An isoleucine on one of the target's strands lay at the heart of this site, touched by every CDR loop of the starting nanobody. The target was ribonuclease P protein component 1 from an archaeon of the TACK group, a subunit of the enzyme that trims precursor tRNAs. Both the structures and the effects of each mutation were inferred by computation, and none was measured.

Target sequence: MLRITPKNILQHELVGLPVRVVDSTCSNYKGLSGIVVGETYNMLKISQDLKAVKTVPKKECTFEFALDSRVKVWVKGEVILGRPEDRVKRRLKVGW

Starting nanobody: QVQLQESGGGLVQAGGSLRLSCAASGSNFIAKGMGWYRQAPGKQRELVAHSILGFPPDYADSVKGRFTISRDNAKNTVYLQMNSLKPEDTAVYYCNALIYRYGEKLREYWGQGTQVTVSS

The two are predicted to dock like this:
Amino acid sequence: MLRITPKNILQHELVGLPVRVVDSTCSNYKGLSGIVVGETYNMLKISQDLKAVKTVPKKECTFEFALDSRVKVWVKGEVILGRPEDRVKRRLKVGW
Amino acid sequence: QVQLQESGGGLVQAGGSLRLSCAASGSNFIAKGMGWYRQAPGKQRELVAHSILGFPPDYADSVKGRFTISRDNAKNTVYLQMNSLKPEDTAVYYCNALIYRYGEKLREYWGQGTQVTVSS
């Protein structure tokens, strides 16, 4: 897998990325943080300790992913809908 | 293989300070999370402080304002500065790390623990 960047995150696997829910239509999700441990079409699974897993809907949330210690990206969950195997194969259309 | 080594524990009088260190040995990773837990005799292990890479730390209510977690990501080392220590802080302190390596699942690692004793 290519090194993750802000440019390719929409076509990159998300498991292993530190993540925080920075906005949500449901206030119960706002502020949740951890590491992505799983992903489905509609949901991200987030955990801080591998024992308690929180399952968060992609569509309703905006996520902040930490790509490394300095680079963070805000991603609306609606743009990462889809099974990870399908999303990773998707190509971005380059303008022109 | 990943191994965690704590240091900095000891005996200190109430009101004193200690600084704990924990280094994760091994290569080709940066820990995604590192933190400190503690366990007093006869009690369950509890979270003290946790640091997820790239985000502000989280603290147990009982230590907020007195303890500070920090990290040196290049060395996979986590620190716990413990100020204004109280007898109820007496416990074995354990280092914890969440490590993701390419081709493997996210895994949790624990140190052997270091004793902190706070006398009246």
């Amino acid at each position: 897998m290519l090194r993750i960047t802000p440019k390719n995150i929409l076509q990159h696997e998300l498991v292993g990325l530190p993540v925080r829910v920075v906005d949500s239509t449901c206030s119960n999700y706002k502020g949740l943080s951890g590491i992505v441990v799983g992903e489905t079409y509609n949901m991200l699974k987030i955990s801080q300790d591998l024992k308690a897993v929180k399952t968060v809907p992609k569509k309703e949330c905006t996520f902040e992913f930490a790509l490394d210690s300095r680079v963070k990206v805000w991603v609306k969950g609606e743009v990462i809908l889809g099974r990870p195997e399908d999303r990773v194969k998707r190509r971005l259309k380059v303008g022109w | 293989q990943v191994q965690l080594q704590e240091s900095g524990g000891g005996l200190v009088q109430a009101g004193g300070s200690l600084r704990l260190s924990c280094a994760a040995s091994g290569s080709n990773f940066i820990a995604k999370g590192m933190g400190w837990y503690r366990q007093a005799p006869g009690k369950q292990r509890e979270l003290v402080a946790h640091s997820i890479l790239g985000f502000p730390p989280d603290y147990a209510d009982s230590v907020k304002g007195r303890f500070t977690i920090s990290r040196d990501n290049a060395k996979n080392t986590v620190y716990l500065q413990m100020n204004s220590l109280k007898p109820e802080d007496t416990a074995v302190y354990y280092c914890n790390a969440l490590i993701y390596r390419y081709g493997e699942k996210l895994r949790e690692y624990w140190g052997q623990g270091t004793q902190v004793t706070v006398s009246s």

Numbering runs sequentially along each chain and follows no antibody scheme. The isoleucine was target I35. On one side of it, the binder's CDR2 covered a strand surface that included target P18, V19, R20, E64, A66 and K72. On the other, CDR3 met the target loop running from Q48 to K51. The starting nanobody served as the first lead.

## Variant 1: E108Y

Binder E108, in CDR3, formed a salt bridge with target K51. With tyrosine in its place, the target was predicted to be engaged far worse than by the starting design. The variant could not be docked reliably, perhaps because a neutral ring cannot replace the charge pair.

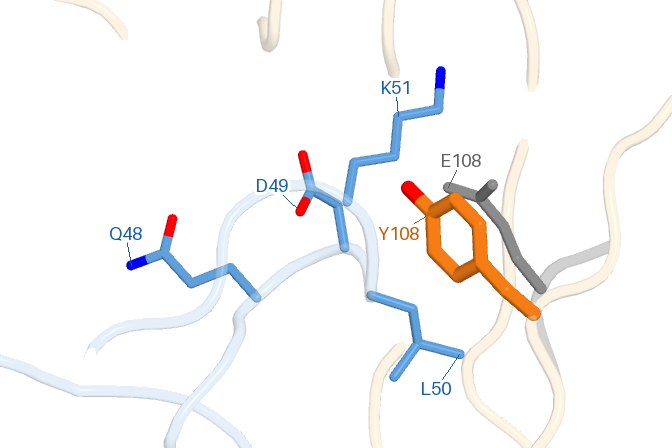
E108Y beside target Q48, D49, L50 and K51, with the old side chain in gray, the new one in orange and target residues in blue. Here and below, any dashes link polar atoms that lie close in one sampled model; a bond that most other predictions lack is treated as absent in the text.

## Variant 2: F55R

Arginine replaced binder F55, whose ring extended from CDR2 across target P18, V19, R20, E64, A66 and K72. Introducing F55R sharply decreased the predicted affinity. No convincing binding mode remained. A flexible cation was presumably a poor substitute for a flat ring, especially near the positive charges of target R20 and K72.

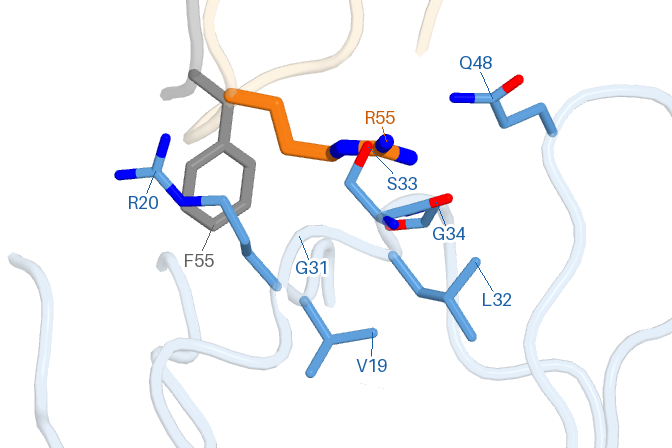
F55R laid onto the earlier design's pose, with target V19, R20, S33 and G34.

## Variant 3: G33A

Binder G33, in CDR1, only grazed target I35. Changing it to alanine improved predicted binding, and the variant became the current lead. A33 made no persistent target contact, and binder I52 lost its packing against target I35, so the contacts did not explain the gain. The methyl group may have steadied the loop.

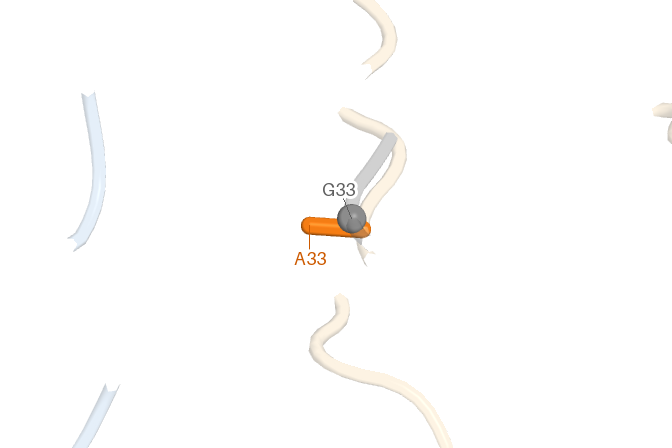
G33A, with no target residue close enough to be drawn.

## Variant 4: L98I

In the current lead, L98 of CDR3 rested against target L50. With isoleucine there, the modelled binder engaged the target better, and L98I was carried forward alongside G33A. I98 touched target I35 and D49 as well as L50. Moving the branch nearer the backbone apparently fitted the same hydrophobic volume more snugly between strand and loop.

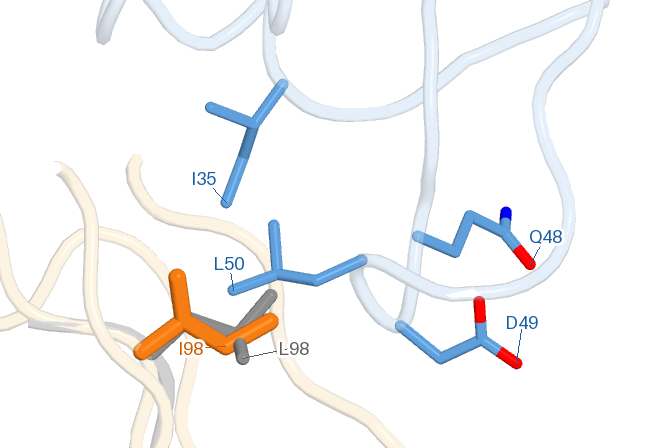
L98I with target I35, Q48, D49 and L50.

## Variant 5: F55W

Tryptophan enlarged the ring of binder F55, which at this stage covered target P18, V19, R20, E64 and A66. The mutation decreased the computed affinity and was not kept. W55 hydrogen-bonded to the backbone of target V19 and reached K72, but lost A66. The bulkier indole seemed to sit differently, at a cost the new bond did not repay.

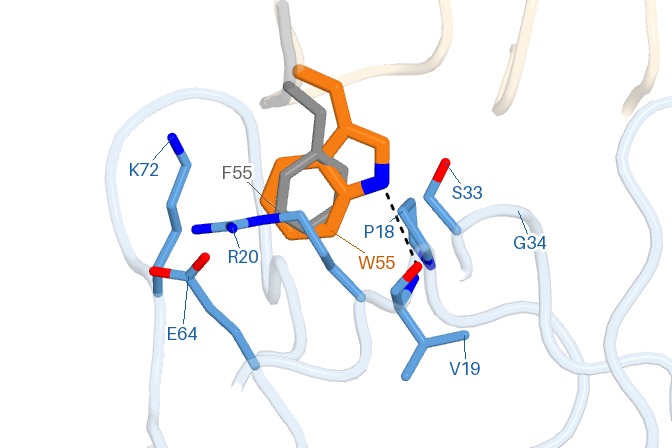
F55W with target P18, V19, R20, E64 and K72.

## Variant 6: G54E

Binder G54, in CDR2, used its backbone to hydrogen-bond with target K72. Glutamate here was predicted to impair binding severely. The nanobody's placement became uncertain, although an acid near a lysine might have looked attractive. Glycine can adopt backbone angles that other residues resist, and the loop may have needed that freedom or lacked room for a side chain.

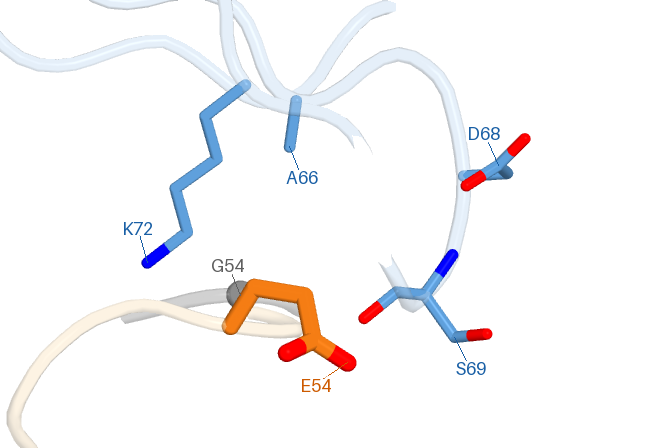
G54E with target A66, D68, S69 and K72.

## Variant 7: I98Y

Binder I98 was nestled against target I35, D49 and L50. With I98Y in place, predicted engagement was far poorer than for the current lead. No well-defined complex emerged, and the likeliest reading was that a long, rigid ring overfilled the space that isoleucine had occupied.

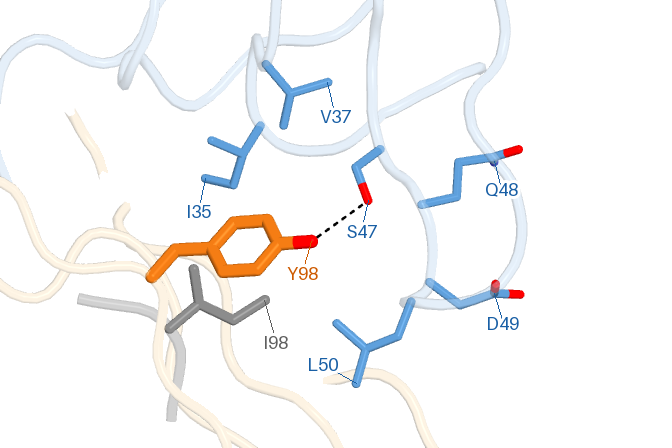
I98Y with target I35, V37, Q48, D49 and L50.

## Variant 8: L53D

Aspartate replaced binder L53, a CDR2 residue that leaned on D68 and S69 in a target loop. Introducing L53D greatly reduced the expected affinity. D53 merely brushed target P18, A66 and S69. Shortening the side chain probably cost packing, and repulsion from target D68 may have added to the penalty.

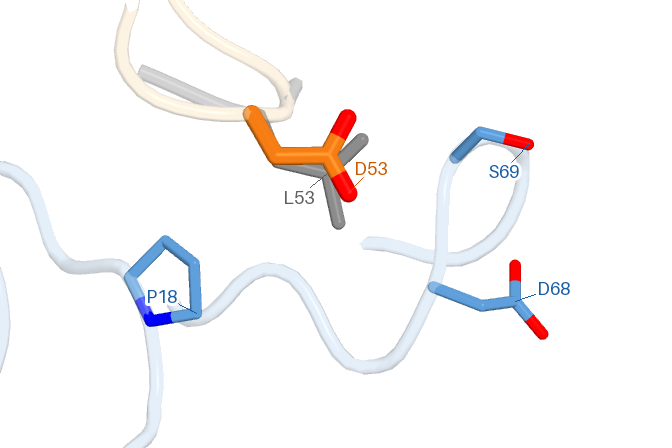
L53D with target P18, D68 and S69.

## Variant 9: F55R

Arginine again replaced binder F55, now in a lead carrying G33A/L98I, where the ring lay over target P18, V19, R20, E64 and A66. The mutation was computed to impair binding heavily. Once more there was no trustworthy pose, suggesting that the gains elsewhere could not make up for losing the ring.

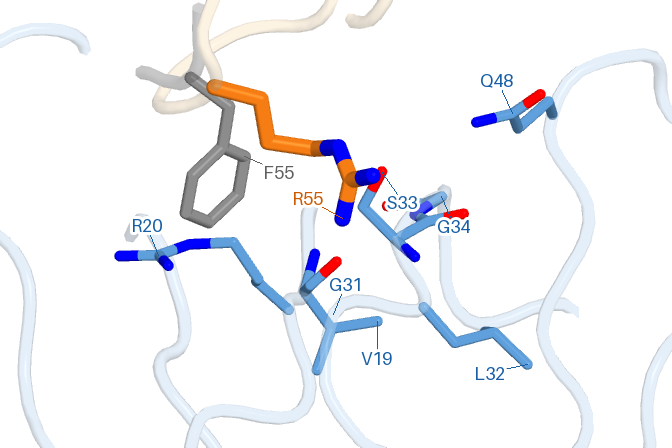
F55R superposed on the earlier design's pose, with target V19, R20, S33 and G34.

## Variant 10: Y100L

Binder Y100, in CDR3, lay against target G16. With leucine substituted, the target was predicted to be held better, and Y100L joined the current lead. L100 only skimmed target V15 and G16, so added contact did not account for the result. A smaller side chain may have let CDR3 settle more comfortably.

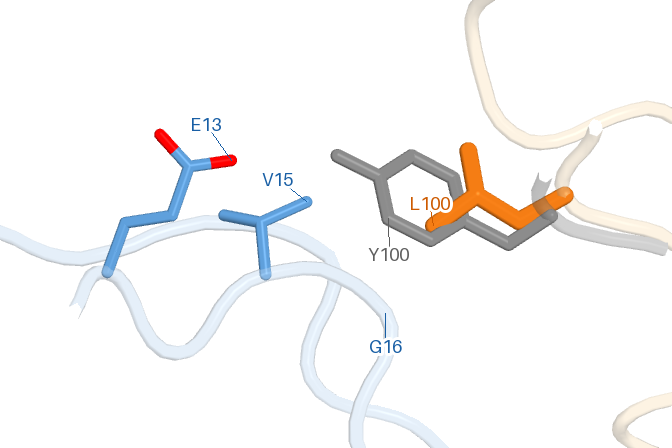
Y100L with target E13, V15 and G16.

## Variant 11: L106V

Valine shortened binder L106, which stretched from CDR3 to target G16, I35 and L50. Introducing L106V caused a large drop in predicted affinity. V106 retained only target L50, and binder I98 also lost its contact with target I35. Leucine's extra reach thus appeared to hold together the hydrophobic cluster around that isoleucine.

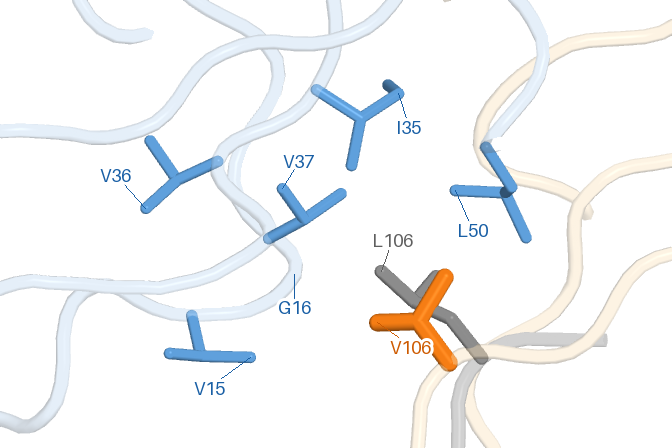
L106V with target G16, I35, V37 and L50.

## Variant 12: L53A

Binder L53, then resting on target S69, was trimmed to alanine. L53A weakened modelled binding and was dropped. A53 made only glancing contact with target P18 and A66. The loss was milder than with aspartate, consistent with one penalty for removing bulk and another for adding negative charge.

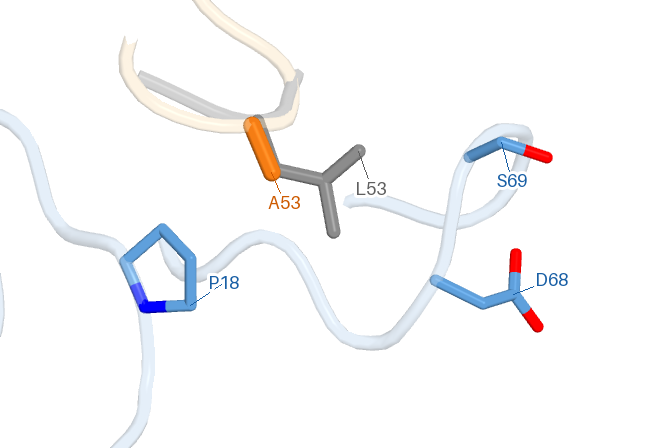
L53A with target P18, D68 and S69.

## Variant 13: I98V

Valine removed a single carbon from binder I98, which contacted target I35, D49 and L50. With I98V in place, the target was engaged less well in the prediction than by the current lead. V98 kept target I35 and L50 but no longer reached D49, suggesting that length mattered here as well as branching.

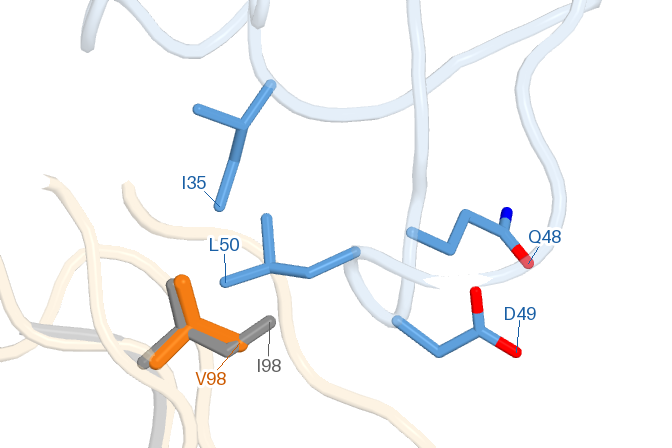
I98V with target I35, Q48, D49 and L50.

## Variant 14: H50R

Binder H50, in CDR2, sat against target Q48. Introducing arginine increased the predicted affinity, making G33A/H50R/L98I/Y100L the current lead. R50 preserved the packing and added hydrogen bonds to both the side chain and the backbone of target Q48. Its length and its guanidinium donors probably let it reach acceptors that histidine could not.

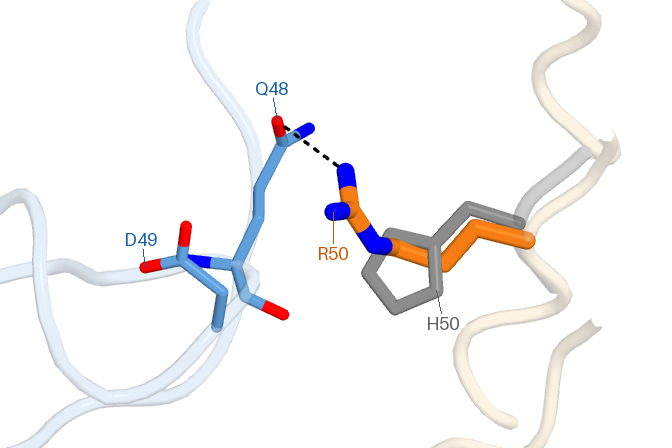
H50R with target Q48 and D49.

## Variant 15: F55P

Proline took the place of binder F55, which spanned target P18, V19, R20, E64, A66 and K72. F55P was predicted to damage binding badly. The variant found no dependable orientation on the target. Proline removed the aromatic face and constrained the backbone next to binder G54, and either change could have been responsible.

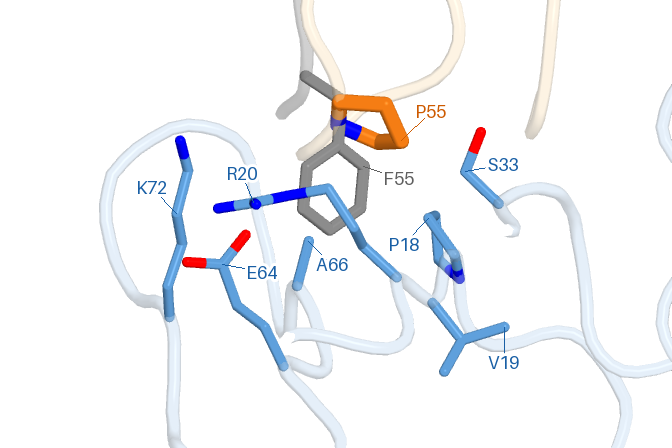
F55P with target P18, V19, R20, E64, A66 and K72.

## Variant 16: I98E

Glutamate replaced binder I98 in its niche among target I35, D49 and L50. With this mutation, computed engagement fell far below that of the current lead. The complex was too uncertain for contacts to be read. Burying a carboxylate against hydrophobic side chains, close to the acidic target D49, was probably costly.

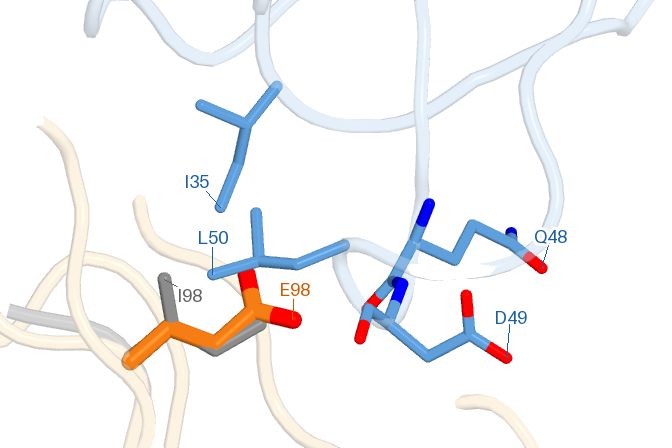
I98E laid onto the earlier design's pose, with target I35, Q48, D49 and L50.

## Variant 17: F55Y

Tyrosine added a hydroxyl to binder F55, still seated on target P18, V19, R20, E64, A66 and K72. Introducing F55Y left the predicted affinity about unchanged, and the current lead kept phenylalanine.

Y55 retained that packing except at target K72, and it hydrogen-bonded to the backbones of target R20 and E64 and to the E64 side chain. Elsewhere, binder K32 lost its hydrogen bond to the target G16 backbone, and binder L106 slipped off target I35. The gains and losses may simply have cancelled.

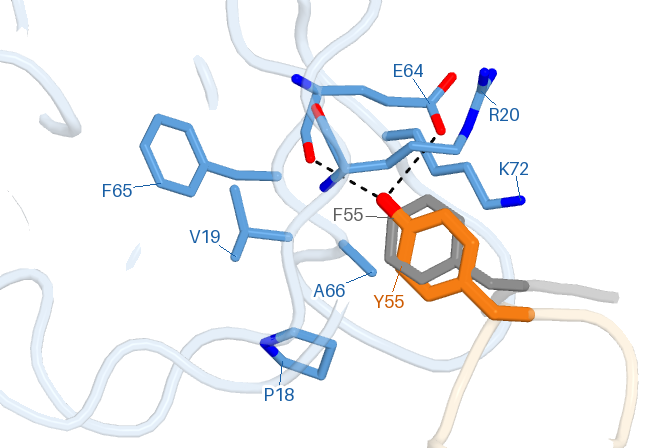
F55Y with target P18, V19, R20, E64, A66 and K72.

## Variant 18: I98R

Arginine was substituted for binder I98, the neighbour of target I35, D49 and L50. By the prediction, I98R strongly impaired binding. No reliable arrangement of the two chains was found. Any attraction to target D49 was apparently outweighed by forcing a long, charged group into a compact hydrophobic space.

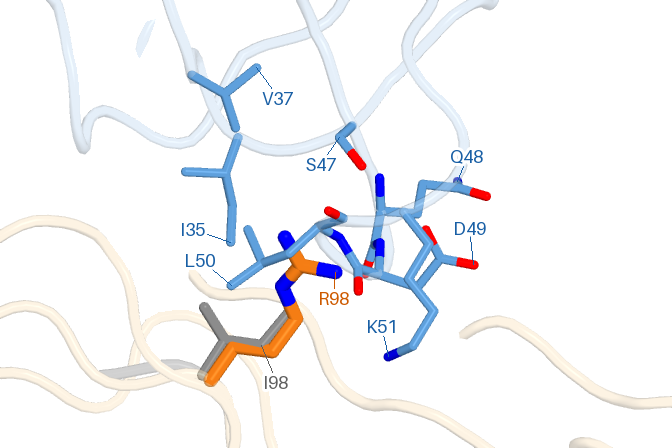
I98R superposed on the earlier design's pose, with target I35, V37, D49, L50 and K51.

## Variant 19: K32Y

Binder K32, in CDR1, lay along target G16 and I35 and hydrogen-bonded to the G16 backbone. With K32Y in place, the target was expected to be engaged far worse than by the current lead. The binding mode was left unresolved. A rigid ring presumably could not follow the slender lysine's path to that backbone.

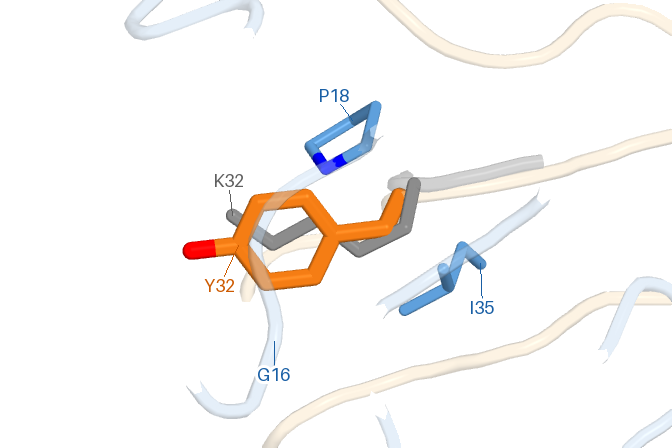
K32Y with target G16, P18 and I35.

## The best design

The best design was variant 14, carrying G33A/H50R/L98I/Y100L. It was predicted to bind far better than the starting nanobody, with a confidently modelled interface.

Final sequence: QVQLQESGGGLVQAGGSLRLSCAASGSNFIAKAMGWYRQAPGKQRELVARSILGFPPDYADSVKGRFTISRDNAKNTVYLQMNSLKPEDTAVYYCNAIILRYGEKLREYWGQGTQVTVSS

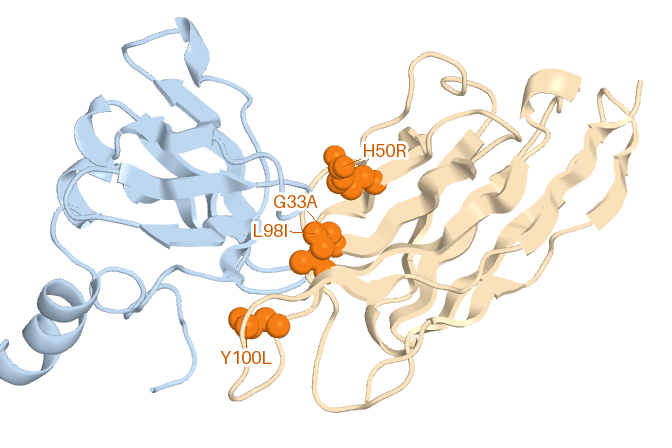
The whole final complex, with the target in pale blue, the binder in pale orange and the side chains that differ from the start as orange spheres.

## What this target wanted

The predictions favored a binder with two packing anchors. One was a six-membered aromatic ring at binder position 55, lying on the strands around target P18, R20 and E64. Phenylalanine and tyrosine served about equally, tryptophan less well, and arginine and proline very poorly. The other was an aliphatic cluster on target I35 and L50, built from binder I98 and L106. Isoleucine beat both leucine and valine at 98, where tyrosine or a charge of either sign was heavily penalized, and leucine was much preferred to valine at 106.

Around these anchors, the favored design made well-placed polar contacts: binder R50 with target Q48, binder E108 with target K51, binder K32 with the target G16 backbone, and the backbone of binder G54 with target K72. Leucine suited binder position 53, against the target's D68 and S69. Alanine at binder position 33 and leucine at 100 also helped despite little direct contact, possibly by shaping their loops.

The changes to avoid, as far as the predictions went, were putting charge into the packing positions, shortening the aliphatic side chains that reached the target, swapping binder K32 or E108 for tyrosine, and replacing binder G54 with glutamate. An added hydrogen bond was favored only where the existing packing survived.